# Fitting a nanobody to a bacterial helix-turn-helix regulator

How does a binder cover greasy side chains when charged ones lie among them? This site on a putative bacterial HTH-type transcriptional regulator posed that problem: its helices displayed methionine, leucine and tryptophan beside acidic groups that are costly to take out of water.

Target sequence: MKIMRRELAGESPIKLWREYRSLTQQELAKKAAISKPYLSQIETGKRQGKVETLSAIARALDVPLDVLVD

Starting nanobody: QVQLVETGGGLVQAGGSLRLSCVASGGTFRIQVMGWFRQAPGKERDFVAGIYWSLPMTYYQDSVKGRFTISRDNAKNTVYLQMNSLKPEDTAVYYCKARIRRLDGPPRSELVWGRGTLVTVSS

Initially, the binder's CDR2 loop lay against target Met4, Trp17 and Val67, CDR1 reached target Asp66 and Val69, and CDR3 spanned target Glu7, Leu8 and Asp70. Each step below altered the best design so far, called the reference, and was compared with it. All structures and outcomes were computed, not measured.

## The CDR3 rim and the CDR2 loop

Put simply, Leu111Arg left the binder predicted to stick about as tightly as before. Leucine had rested on target Leu8; arginine kept that contact and added salt bridges to target Glu7 and Asp70. Binder Arg99 meanwhile switched backbone partners, so the polar network may have been rearranged more than strengthened. The change was not kept.

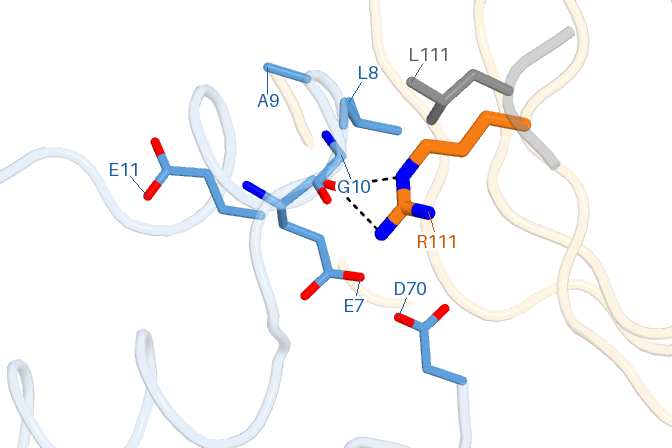
Leu111Arg near target Glu7, Leu8 and Asp70, with the old side chain gray, the new one orange and target residues blue. Each close-up shows one of several predicted models, with close polar atoms joined by dashes; only those that persist from model to model count as bonds in the text.

In the Gly50Ser/Ser54Pro variant, predicted recognition of the target was far poorer. Binder Gly50 had only grazed target Met4, as Ser54 had target Pro64, Asp66 and Val67. The variant could not be placed reliably, so no new contacts explained the loss. Losing a flexible glycine or adding a rigid proline might have distorted CDR2.

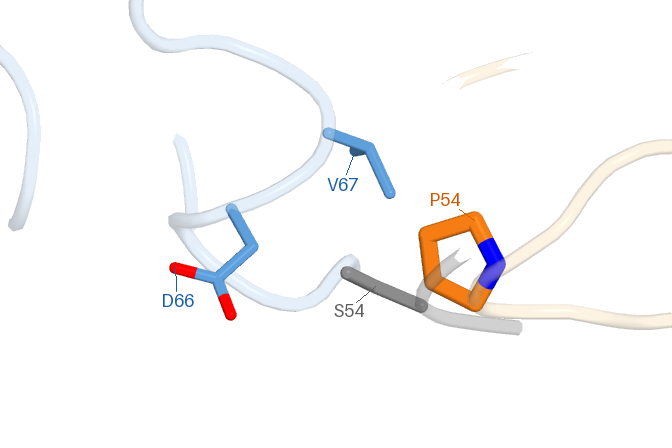
Ser54Pro beside target Asp66 and Val67.

With Lys97Arg/Ser109Ala, modelled target engagement was comparable to the reference, which stayed in place. Arginine preserved lysine's hydrogen bond to the backbone of target Leu8 but not its packing, and alanine gave up serine's hydrogen bond to target Asp70. Those lost contacts seemed dispensable in this setting.

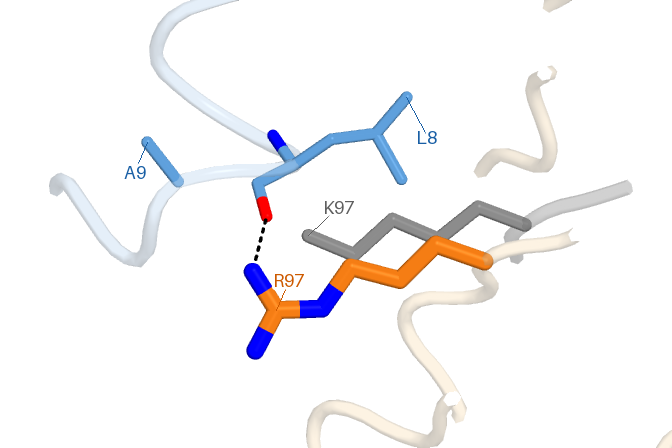
Lys97Arg beside target Leu8 and Ala9.

Ile51His/Tyr52Trp was unfavorable for predicted binding. Binder Ile51 had scarcely reached the target, whereas Tyr52 had nestled among target Ile3, Met4, Glu7 and Trp17, hydrogen bonding to the latter two. A bulkier ring or a polar neighbor could have spoiled that fit, but no trustworthy model of the complex emerged.

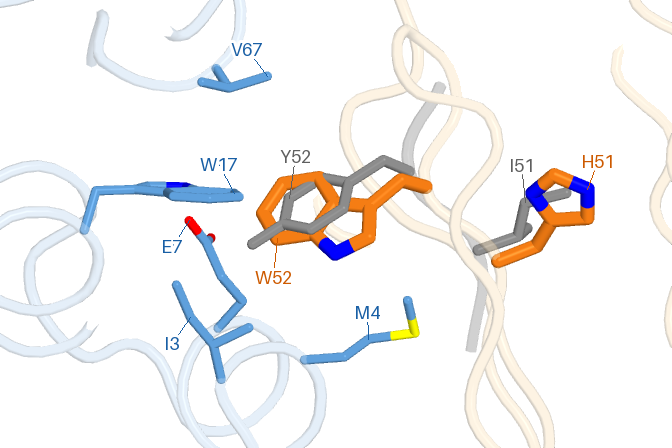
Ile51His/Tyr52Trp near target Ile3, Met4, Glu7 and Trp17.

Lys97Arg/Ser109Tyr was predicted to make the binder stick less tightly. Arginine again bonded to the backbone of target Leu8, while tyrosine leaned on target Asp70 without serine's hydrogen bond. Since the same arginine had been tolerated alongside alanine, tyrosine's bulk was the likelier problem.

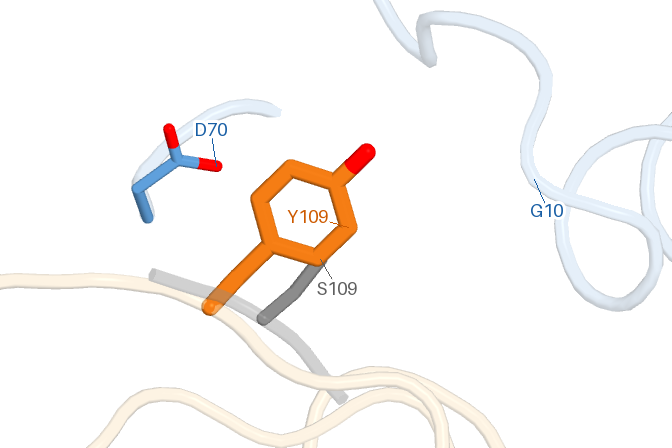
Ser109Tyr beside target Gly10 and Asp70.

## Around the target's C-terminal stretch

In the Gln32Lys variant, predicted recognition was better, and it became the reference. Glutamine had hydrogen bonded to the backbone of target Val69; lysine also reached the backbones of target Asp66 and Val67. Carbonyl oxygens exposed at the end of a helix carry partial negative charge, which probably suited lysine's ammonium group.

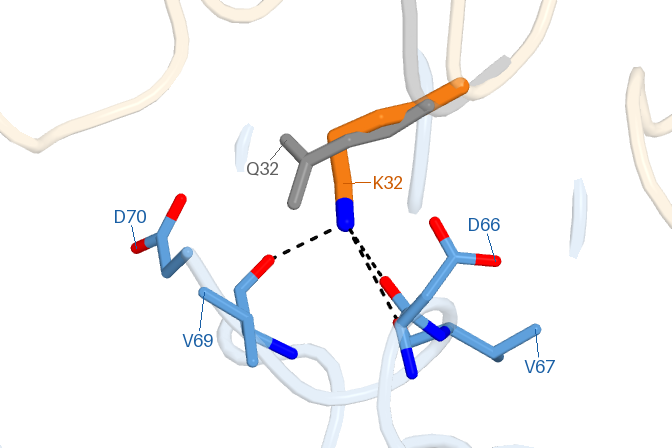
Gln32Lys with target Asp66, Val67, Val69 and Asp70.

Leu55Ile/Ala98Met improved modelled engagement, and both changes were carried forward. Isoleucine covered target Trp17, Pro64 and Val67 just as leucine had, while binder position 98 still only brushed target Leu8. The contacts did not explain the gain, and neither change could be credited alone.

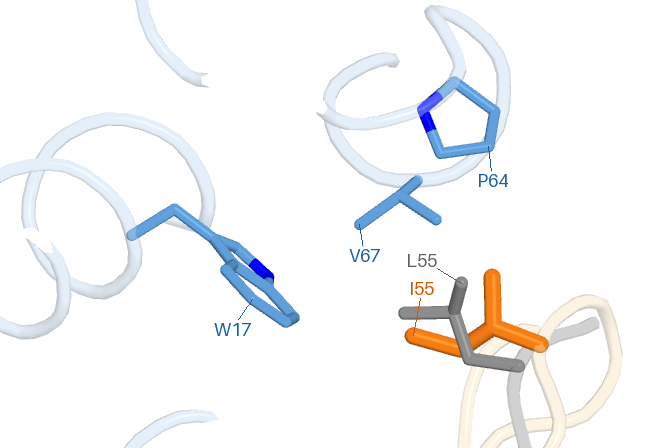
Leu55Ile against target Trp17, Pro64 and Val67.

Lys32His/Arg99Asn was strongly unfavorable for computed binding. It removed both the lysine at the helix end and an arginine that had paired with target Asp70 and bonded to the backbones of target Glu7 and Glu11. No dependable pose was found, but shorter, largely neutral side chains plausibly served this acidic region poorly.

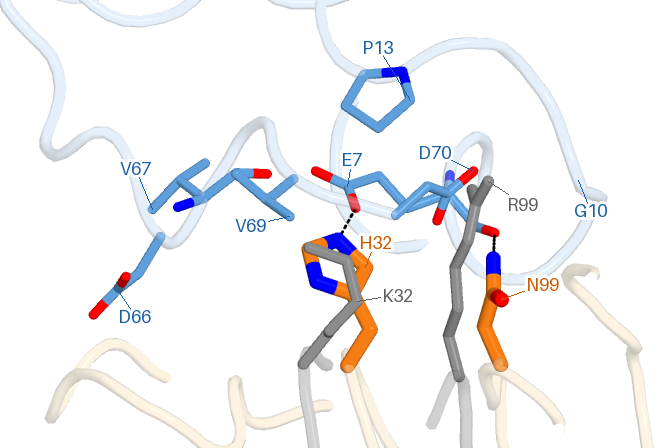
Lys32His/Arg99Asn near target Glu7, Asp66, Val69 and Asp70.

Arg99Lys/Leu111Ile made the binder stick more tightly in the prediction, giving a new reference. Lysine lacked arginine's backbone hydrogen bonds but formed salt bridges with both target Glu7 and Asp70, and binder Lys32 gained its own bridge to that aspartate. Isoleucine, like leucine, lay against target Leu8. Better charge pairing was a plausible cause, although this step alone could not separate the changes.

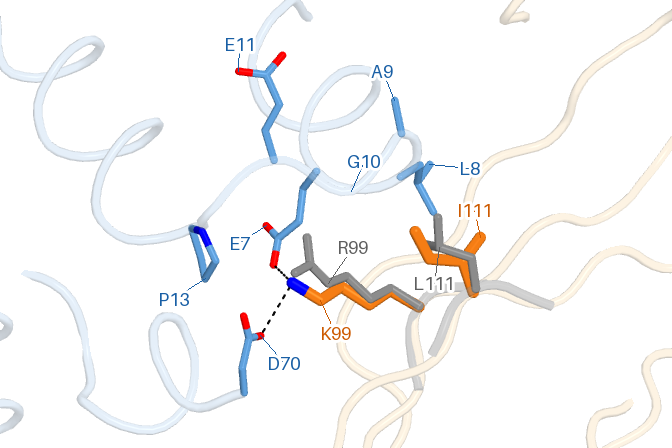
Arg99Lys/Leu111Ile with target Glu7, Leu8 and Asp70.

## The patch around target Trp17

In the Tyr52Phe/Ile55Val variant, predicted recognition was far poorer. Phenylalanine kept tyrosine's contacts with target Ile3, Met4 and Trp17 and also met target Glu7, with no hydroxyl to offer it. The shorter valine no longer reached target Val67. Either trimming, or both together, could have been responsible.

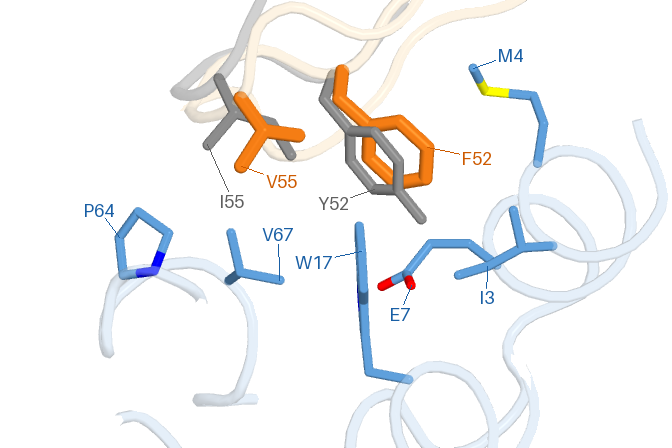
Tyr52Phe/Ile55Val near target Met4, Glu7, Trp17 and Val67.

Tyr52Trp alone sharply reduced modelled engagement. Tryptophan touched tyrosine's partners plus target Glu7, but binder Ile55 lost contact with target Val67, and binder Met57 with target Met4. The larger ring apparently fitted at its neighbors' expense.

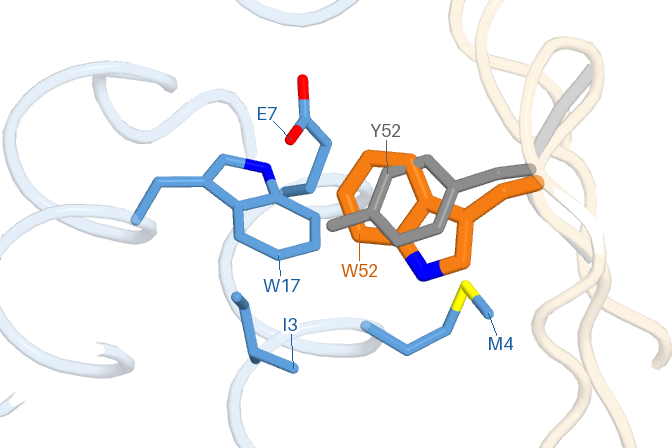
Tyr52Trp among target Ile3, Met4, Glu7 and Trp17.

Ile55Val alone was neutral for predicted binding and was not adopted. Valine held target Trp17 and Pro64 while again missing Val67. This pointed to Tyr52Phe as the main liability in the earlier pair. The hydroxyl therefore seemed to matter, although the reference no longer showed the hydrogen bonds it had made at the start.

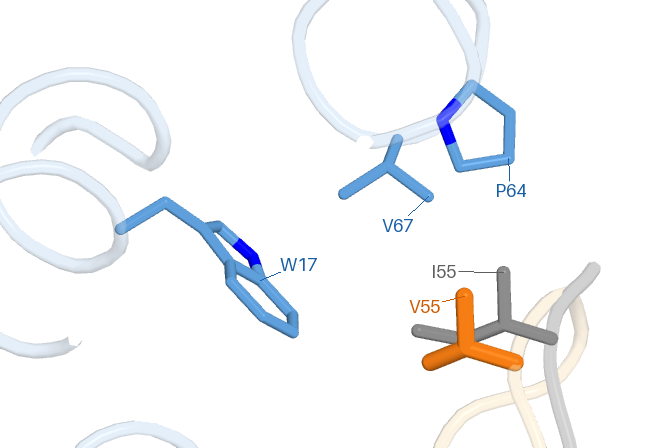
Ile55Val beside target Trp17, Pro64 and Val67.

With Ile55Lys/Ser109Phe, the binder was expected to stick far less tightly. Lysine abandoned isoleucine's hydrophobic patch for a salt bridge with target Asp66, and binder Tyr52 came away from target Ile3 and Trp17. Phenylalanine touched target Asp70 but could not replace serine's hydrogen bond. The new charge pair apparently fell well short of repaying these losses.

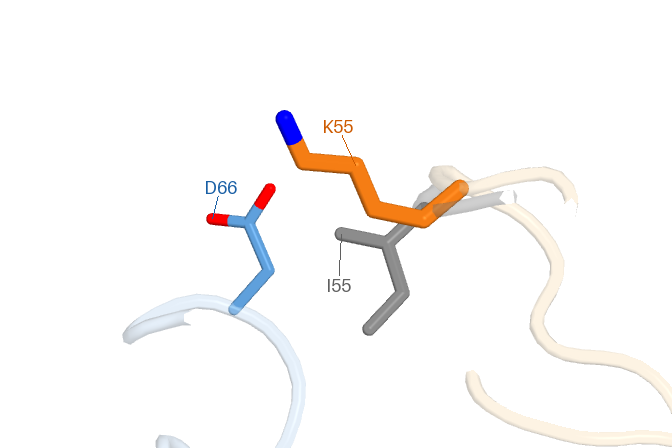
Ile55Lys near target Asp66, with the old binder laid onto the new pose.

In the Val33Ile/Tyr52Glu variant, computed recognition was far poorer. Isoleucine retained valine's contacts with target Met4, Glu7 and Leu8. Glutamate kept only target Met4 from tyrosine's partners and brought negative charge close to target Glu7. Repulsion and lost aromatic packing were likely causes, though the change at 33 was not tested alone.

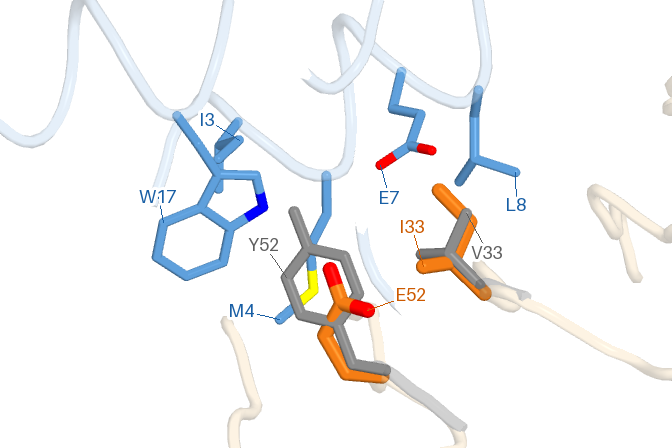
Val33Ile/Tyr52Glu with target Met4, Glu7, Leu8 and Trp17.

## Target Glu7, Leu8 and their surroundings

Lys99Leu/Ile111Leu greatly reduced predicted engagement. Binder Leu99 still lay against target Glu7 but could not form lysine's salt bridges to that residue and target Asp70. Binder position 111 stayed on target Leu8, so suspicion fell on the missing charge.

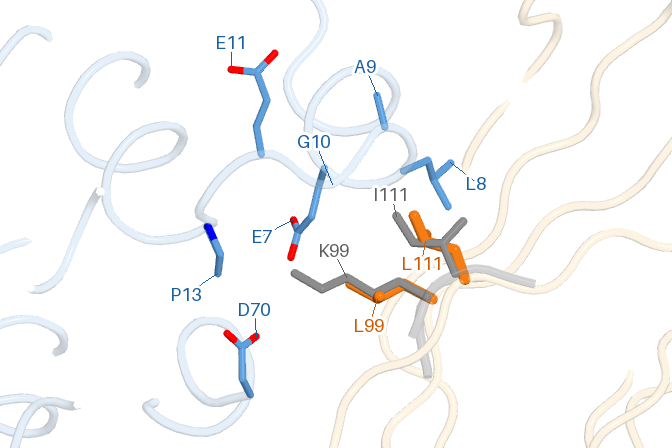
Lys99Leu/Ile111Leu near target Glu7, Leu8 and Asp70.

Ile111Leu by itself was neutral for modelled binding, and isoleucine stayed. Either isomer covered target Leu8, and the loss of binder Lys32's bridge to target Asp70 was tolerated. By inference, position 99 accounted for most of both the preceding loss and the gain from Arg99Lys/Leu111Ile.

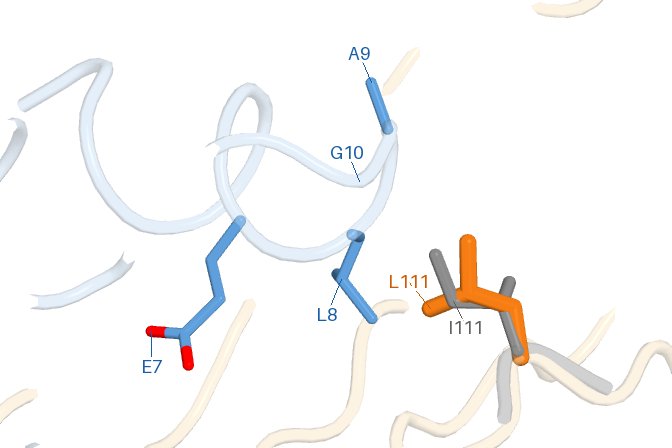
Ile111Leu beside target Glu7, Leu8, Ala9 and Gly10.

Put simply, Gly35Phe/Ile55Met left the binder predicted to stick far less tightly. Phenylalanine pressed on target Met4 and Leu8, where glycine had made almost no contact, and methionine added target Val63 to isoleucine's partners. However, binder Val33, Phe47 and Tyr52 lost target Leu8, Arg5 and Ile3, respectively. Added bulk at either position may have disturbed an already close fit.

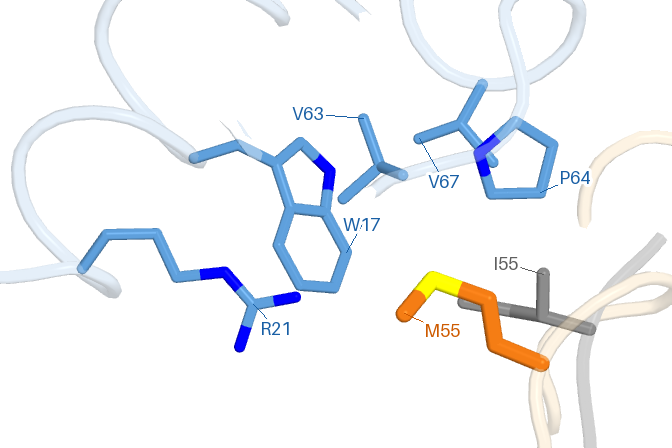
Ile55Met among target Trp17, Val63, Pro64 and Val67.

## The whole interface

The best design carried Gln32Lys/Leu55Ile/Ala98Met/Arg99Lys/Leu111Ile. Its interface was modelled with confidence, and its predicted binding was far better than that of the start.

Final nanobody: QVQLVETGGGLVQAGGSLRLSCVASGGTFRIKVMGWFRQAPGKERDFVAGIYWSIPMTYYQDSVKGRFTISRDNAKNTVYLQMNSLKPEDTAVYYCKMKIRRLDGPPRSEIVWGRGTLVTVSS

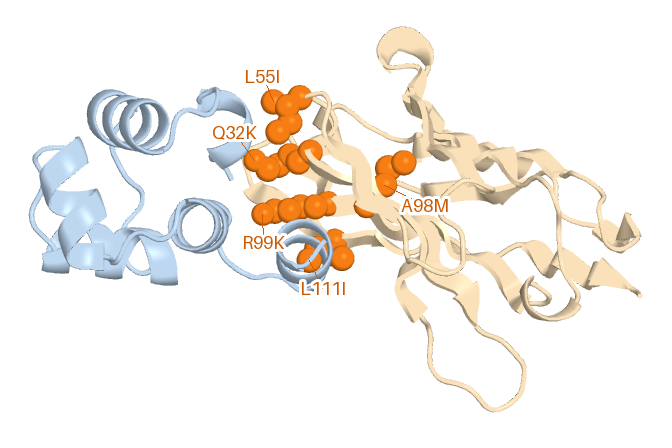
The final complex, with the target pale blue, the binder pale orange and side chains that differ from the start as orange spheres.

The predictions favored positive charge beside a closely fitted hydrophobic surface. On the polar side, that meant lysine at binder position 32, facing the backbone at the target's helix end, and lysine at 99, between target Glu7 and Asp70. On the nonpolar side, it meant tyrosine at binder position 52, against target Ile3, Met4 and Trp17, with isoleucine or valine at 55 beside it and isoleucine or leucine at 111 over target Leu8. A small residue appeared to suit binder position 109.

The predictions argued against replacing binder Tyr52 or removing the charge at 99. Less certainly, because these changes came only in pairs, they also discouraged aromatic rings at binder positions 35 and 109, lysine or methionine at 55, and serine at 50 combined with proline at 54.